Mutating a nanobody against a Coriobacteriales Tat pathway signal sequence domain protein

The target, a Tat pathway signal sequence domain protein from Coriobacteriales: MGNLTRRNFVLGSLGVASMFGLAACGGNATTESQELSQEEMLEQAEELDLEAFHEMDSENEAKAKQEYDGKIFRCTAIIGDINPTYVRVGQVILGQFCNTLCVELSEDELASLSKEQEITVCGKFQYVQVESRLVDAFIVE

The starting binder, a nanobody (VHH): EVQLVESGGGLVQAGGSLRLFCAASGFTFSTAIFAWLRQAPGKRREWVAMIFTGGSTLYADSVKDRFTISRDNAKNTVSLQMNSLKPEDTAIYFCAAVKLTNPERGLYEDHWGQGTQVTVSS

Modelled complex:
Amino acid sequence: MGNLTRRNFVLGSLGVASMFGLAACGGNATTESQELSQEEMLEQAEELDLEAFHEMDSENEAKAKQEYDGKIFRCTAIIGDINPTYVRVGQVILGQFCNTLCVELSEDELASLSKEQEITVCGKFQYVQVESRLVDAFIVE
Amino acid sequence: EVQLVESGGGLVQAGGSLRLFCAASGFTFSTAIFAWLRQAPGKRREWVAMIFTGGSTLYADSVKDRFTISRDNAKNTVSLQMNSLKPEDTAIYFCAAVKLTNPERGLYEDHWGQGTQVTVSS
């Protein structure tokens, strides 16, 4: 039971068939959409400062969206609510769970989590006015 | 040296109001997160309200819509307006200042005042 057996790579969606004007070619030549692998996402990821994001969002939502939306982040945080399709993570400051972010993970990954433990995740930031999230996300070690 | 001094506590009838103050010194006031916590006799200290460096606020469910935390950067004070007070609000109220030291991991330094007594009579 090695470390590799507990890690599932999230398969990003493959792009639609790449038949942009090339449909006349013989055979089924599928141009692979450029989906980032987990290692490519980690290489590109910036560290997410949850307090800084929430402070900017509180001051100027448009600026927060512009600065964060669509970027790839690595985030270390404390596990809060665990739901069937996402986990809420955040910071614990003076016993208060705050500066939260939702992280969409696989069903198997979510089932493995425990409240109040530390987690490191990597994903693509999706700005949402009520509560932003990381999508296409996965657990980092 | 960081110092926090609470004031404004006292005895009040149920349904009444009090305003607590926290005077802060010994650090750059605007860069700290502030919180009010309380400890009732025989209970663990519990969080009441928090105000972040940018002015956003959070409240415990038990005090939401009754209490308001605010900060005055010009006077280096934090306040807690407490309305519609109940006997269950009776506690020693503490002001805390928080500086995040490793935001990625939620690690912080905290400093505390000595507390001020609030007693709500039925």

Residues are numbered sequentially along each chain, not by an antibody scheme. All structures and binding effects here are predictions, and experiments might show something different.

The starting site combines a hydrophobic patch, target I93 and L94, with nearby Q96 and C98 and a helix bearing the acidic E51 and E55. Binder M50, V98, Y108, D110 and W112 cover the patch, while binder W47 meets target Q96 and binder F52 meets target C98. At the helix, binder T53 and G54 hydrogen-bond to target E55, and binder L100 lies against target E51. Binder R105 forms a salt bridge with target E118. Every mutation is in the binder, and each candidate is built from and compared with the best design so far.

What does F52K, in the CDR2 loop, do? It is expected to reduce affinity. The phenylalanine ring rests against target C98, whereas the lysine variant cannot be placed reliably on the target. A flexible, charged chain may be a poor substitute for a flat hydrophobic ring, even with acidic residues nearby.

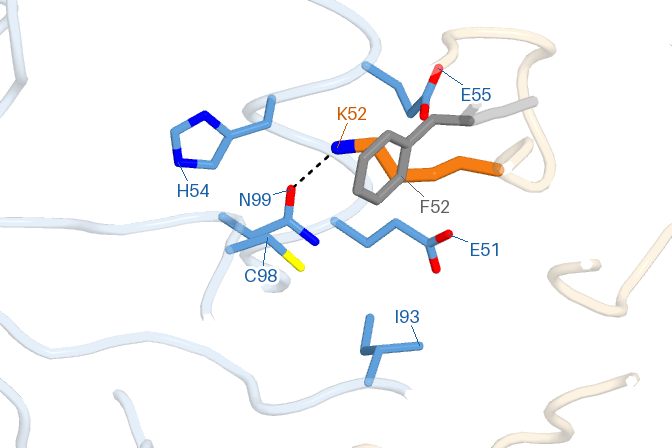
F52K, with the old side chain in gray, the new one in orange, and target E51, H54, E55, I93, C98 and N99 in blue. Dashes in these pictures mark polar contacts in a single prediction; only those that persist from model to model count as bonds in the text.

How does G54H, also in CDR2, fare? This candidate is expected to be a weaker binder. The glycine backbone hydrogen-bonds to target E55, and with histidine no dependable binding arrangement emerges. The loop may need glycine's small size or backbone freedom.

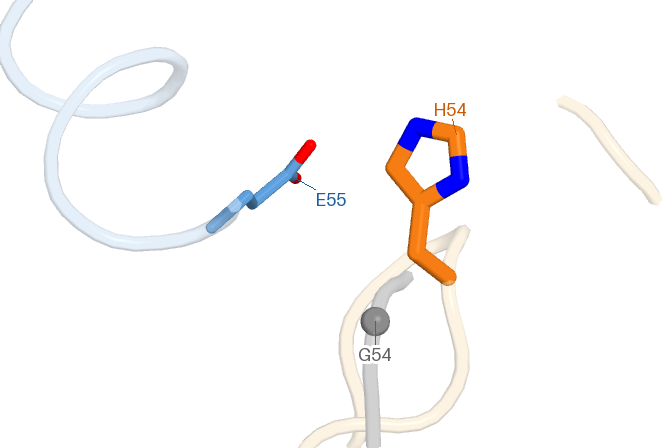
G54H beside target E55.

What about S56Y in the same loop? It is expected to enhance affinity and is carried forward. Serine only grazes target S58, but tyrosine lies along target H54, E55 and S58, probably because its ring reaches helix surface that serine cannot. Binder F52 also trades its contact with target C98 for target E51 and I93.

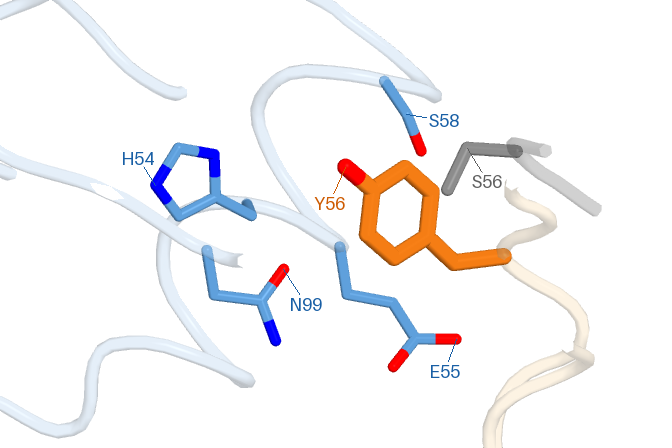
S56Y with target H54, E55, S58 and N99.

What follows from F52V/G54A/Y108S, spanning CDR2 and CDR3? The combination is computed to be strongly unfavorable. It removes the binder's F52 ring from target E51, I93 and N99 and its Y108 ring from target I93 and L94, and alters the glycine bonded to target E55. The new placement is uncertain, and no single mutation can be blamed.

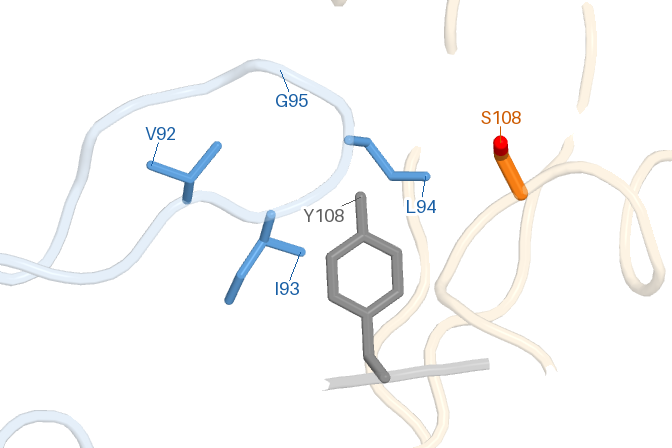
Y108S laid onto the earlier design's pose, near target V92, I93, L94 and G95.

How does Y108F alone compare? It is expected to reduce affinity. Tyrosine contacts target I93 and L94 and hydrogen-bonds to the L94 backbone, while phenylalanine keeps only the I93 contact. The two differ by a hydroxyl, which appears to anchor the ring in this arrangement.

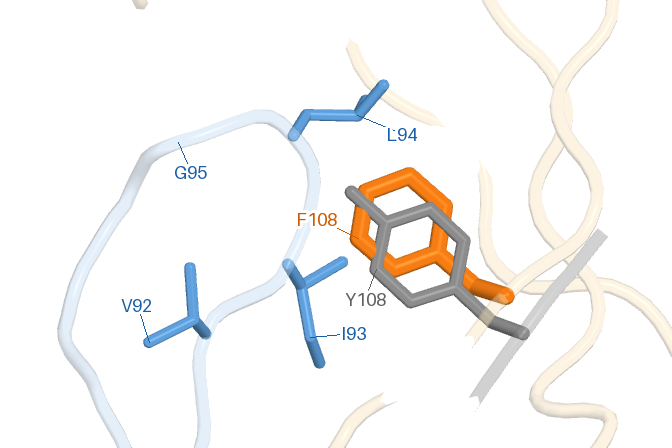
Y108F near target V92, I93, L94 and G95.

What happens with Y56A in CDR2? The result is expected to be a much weaker binder. The ring covering target H54, E55 and S58 is gone, and the complex is no longer modelled with confidence. A methyl group is presumably too short to replace it.

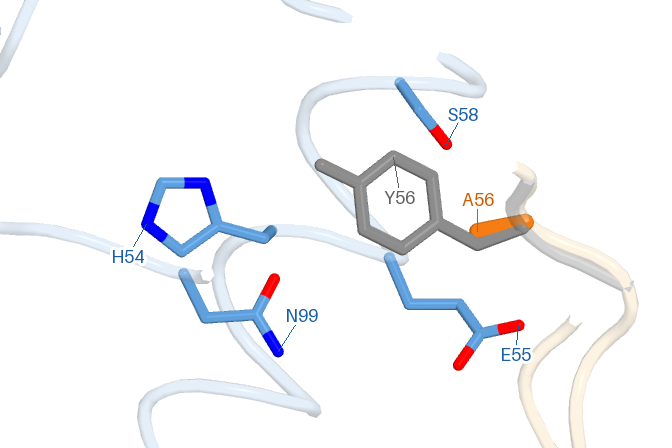
Y56A laid onto the earlier design's pose, with target H54, E55, S58 and N99.

What is the effect of G55R/A96H/L100Y, across CDR2 and CDR3? Together they are expected to reduce affinity sharply. The original residues only brush target E55, L94 and E51, respectively, and the variant finds no clear placement. All three replacements are larger, so crowding is plausible, but their effects cannot be separated.

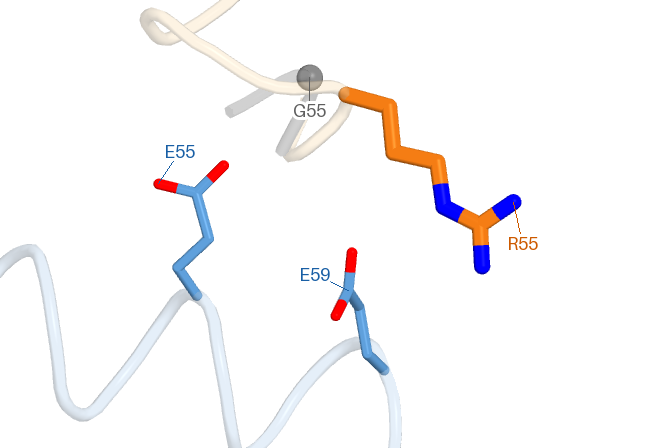
G55R laid onto the earlier design's pose, near target E55 and E59.

And M50I/G54M/Y56K, all in CDR2? This set is computed to be highly unfavorable. It changes the methionine against target I93, the glycine bonded to target E55 and the tyrosine along the target helix. With no trustworthy structure for the new complex, any of these could be responsible.

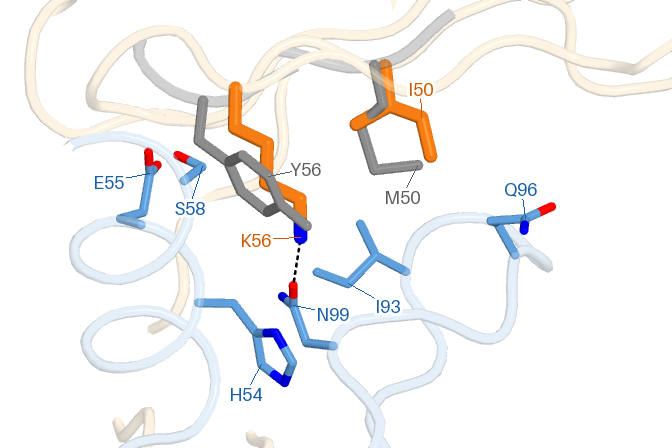
Y56K and M50I with target H54, E55, S58, I93, Q96 and N99.

What does Y56K do by itself? The candidate is expected to be a weaker binder. Lysine still reaches target H54, E55 and S58 and hydrogen-bonds to target N99, but binder L58 loses contact with target C98. A long chain seems to replace part of what the ring provides, which would explain why it costs less than alanine.

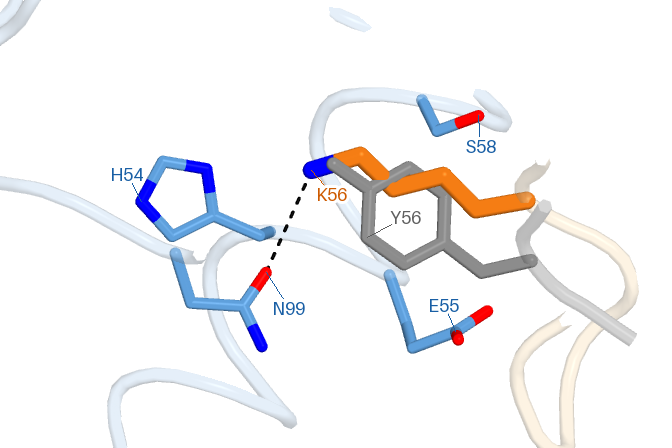
Y56K with target H54, E55, S58 and N99.

How does M50F/L100T/E104K, in CDR2 and CDR3, turn out? It is computed to be unfavorable. Binder F50 extends methionine's contact with target I93 to L94 and Q96, while binder T100 makes no lasting contact. Binder E104 sits near the like-charged target E47, and its lysine replacement just skims target T76. Meanwhile binder Y108 loses its packing and backbone hydrogen bond at target L94, bonding to target Q91 instead. That loss may outweigh the gains.

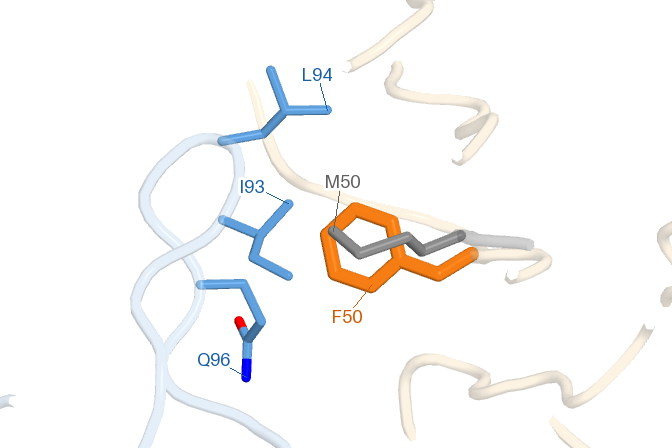
M50F with target I93, L94 and Q96.

What comes of F52V/V98I/L100D, in the same two loops? Affinity is expected to fall steeply. Beforehand, binder F52 contacts target E51, I93 and N99, binder V98 contacts target I93 and L94, and binder L100 grazes target E51. Afterward the placement is unreliable. Ring loss and repulsion between the new aspartate and target E51 are both possible causes.

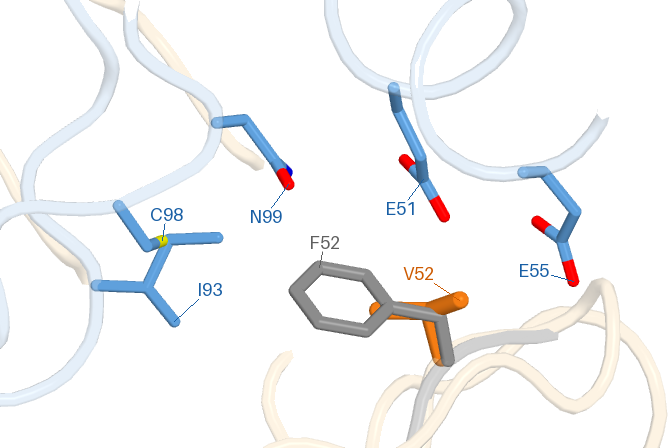
F52V laid onto the earlier design's pose, among target E51, E55, I93, C98 and N99.

What if the only mutation is F52I? This is expected to be a far weaker binder. Isoleucine is hydrophobic too, yet yields no convincing fit in place of the ring against target E51, I93 and N99. Taken with F52K, this suggests that the flat aromatic shape matters. The best design so far still carries only S56Y.

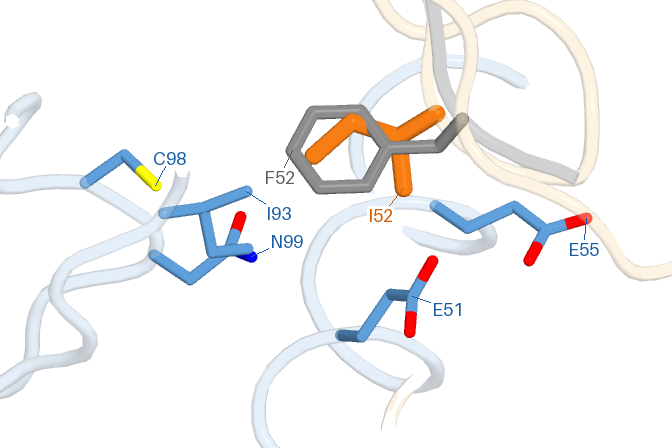
F52I among target E51, E55, I93, C98 and N99.

Where does T53K/L58I/V98E, across CDR2 and CDR3, lead? It is expected to enhance affinity, and all three mutations are kept. Binder K53 only brushes target E51, and binder I58 keeps leucine's contact with target C98. Binder E98 retains valine's contact with target L94 but not I93. Around them, binder I33, M50 and A96 gain contacts with target I93, Q96 and L94, respectively, while binder Y108 leaves the patch. The benefit may come from this repacking, though no one mutation can be credited.

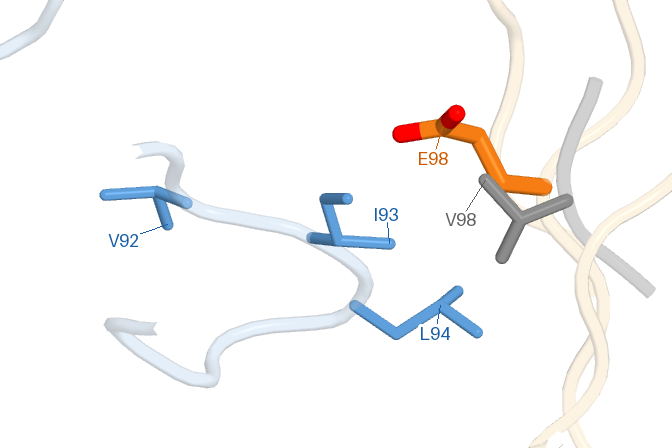
V98E near target V92, I93 and L94.

What about Y56S/I58L/E98V, which restores three starting residues? It is computed to be very unfavorable. Binder S56 hydrogen-bonds to target E55 in place of tyrosine's broad helix contact and bond to target N99, and binder L58 only skims target Q96 and C98. The nanobody shifts: its V98, R105 and Y108 recover their starting contacts, but its I33, F52 and A96 lose hold of the hydrophobic patch. K53, the only mutation left, evidently cannot sustain the predicted gains alone.

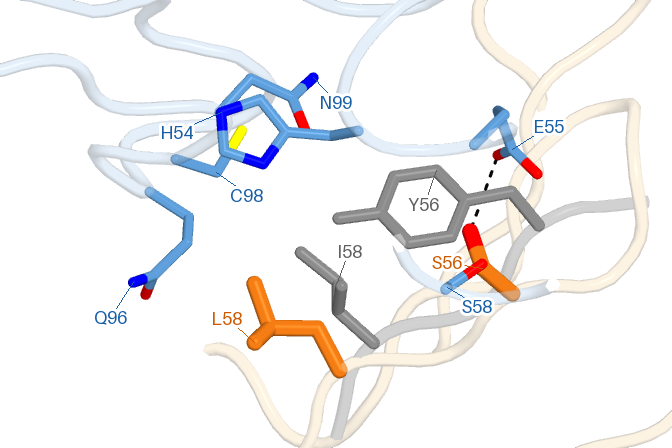
Y56S and I58L with target H54, E55, S58, Q96, C98 and N99.

How does A97W, at the base of CDR3, fare? It is expected to reduce affinity greatly. Alanine and tryptophan both make only glancing contact with target L94, so the contacts do not explain this. The bulky ring might disturb the nanobody's own structure.

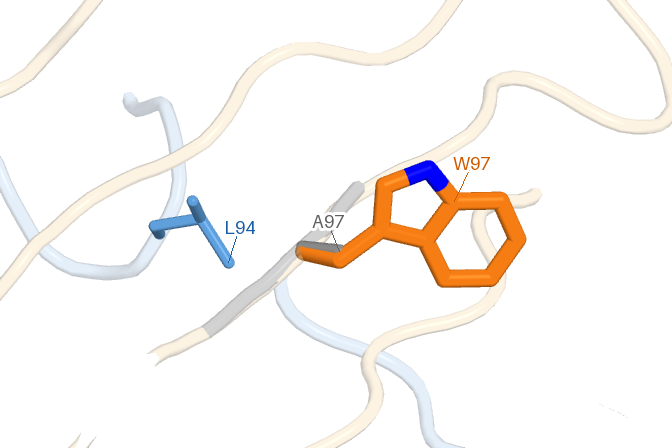
A97W near target L94, with the old binder laid onto the new pose.

What does I33V do in CDR1? Predicted affinity is about the same, and I33 stays. Both side chains lie against target I93, which binder E98 now also reaches. The position seems to accept either branched hydrophobic residue.

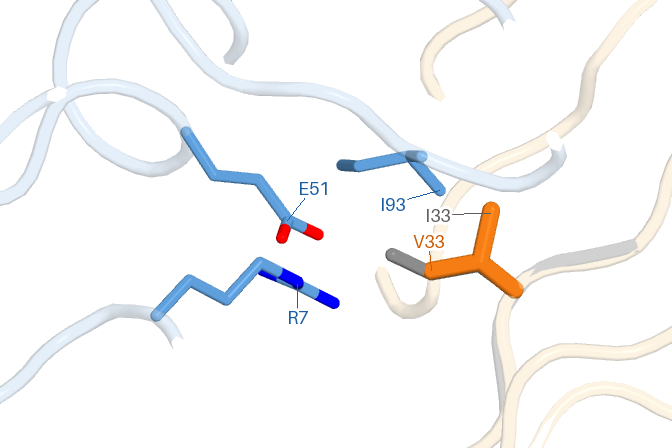
I33V near target R7, E51 and I93, with the old binder laid onto the new pose.

And F34M, next door in CDR1? It is computed to be roughly neutral and is not kept. Phenylalanine hardly reaches target L94, and methionine has no persistent target contact, so there is probably little to lose. Binder H111 gains a contact with target G2 without a clear benefit.

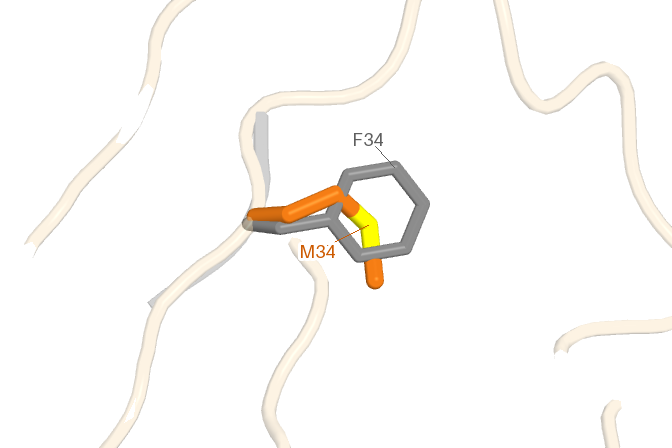
F34M, with the old binder laid onto the new pose and no target residue close enough to draw.

What happens with T101I in CDR3? The candidate is expected to be a stronger binder and becomes the best design so far. Threonine has no stable target contact, while isoleucine lightly touches target L4, and binder E109 and H111 gain contacts with target G2. With so little direct contact, isoleucine may act by settling the loop against the target's N-terminal segment.

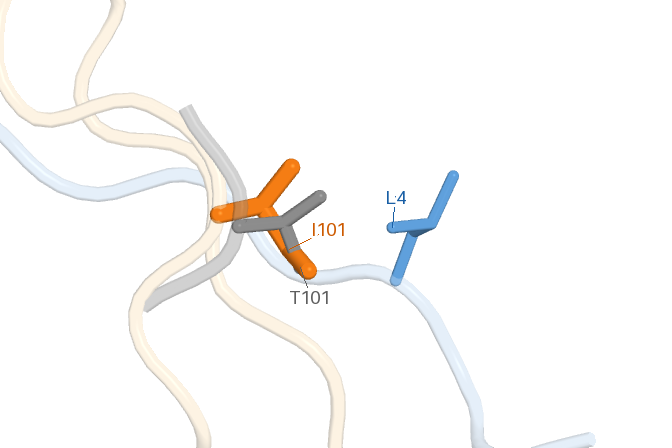
T101I near target L4, with the old binder laid onto the new pose.

The best design overall carries T53K/S56Y/L58I/V98E/T101I: EVQLVESGGGLVQAGGSLRLFCAASGFTFSTAIFAWLRQAPGKRREWVAMIFKGGYTIYADSVKDRFTISRDNAKNTVSLQMNSLKPEDTAIYFCAAEKLINPERGLYEDHWGQGTQVTVSS

It is expected to be a much stronger binder than the start, and its interface is modelled with confidence. CDR3 runs along the target's N-terminal strand, with backbone hydrogen bonds joining binder G106, Y108 and D110 to target R7, T5 and N3, respectively. Binder E98 forms a salt bridge with target R7.

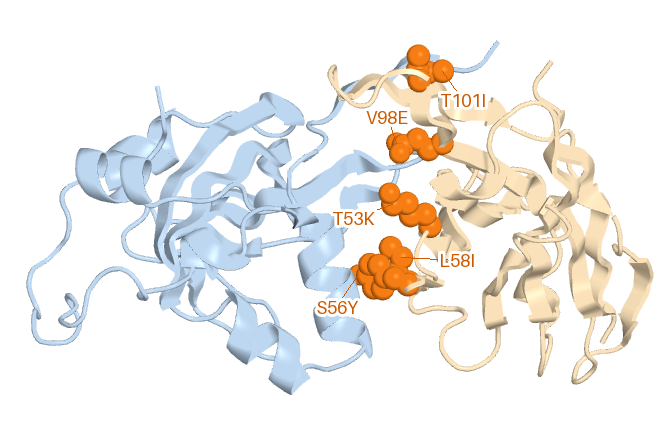
The final complex, with the target in pale blue, the binder in pale orange and side chains that differ from the start as orange spheres.

Against this target, the predictions favor aromatic residues at binder positions 52 and 56: phenylalanine against target E51, I93 and N99, and tyrosine along the helix. They favor nonpolar contact around target I93, L94, Q96 and C98, supplied by binder I33 (or valine), W47, M50, I58 and A96. In CDR3 they favor isoleucine over threonine at 101 and a backbone able to pair with the target strand, with binder L107, Y108, E109 and H111 resting along it. Glutamate at binder 98 suits target R7, although its own contribution is not isolated.

The predictions argue against removing the ring at binder 52 or 56 and against adding bulk at binder G54 or A97. Removing the hydroxyl of binder Y108 is also unfavorable, at least while that ring sits on the hydrophobic patch. Even beside the acidic helix, they prefer a well-fitted ring to a lysine.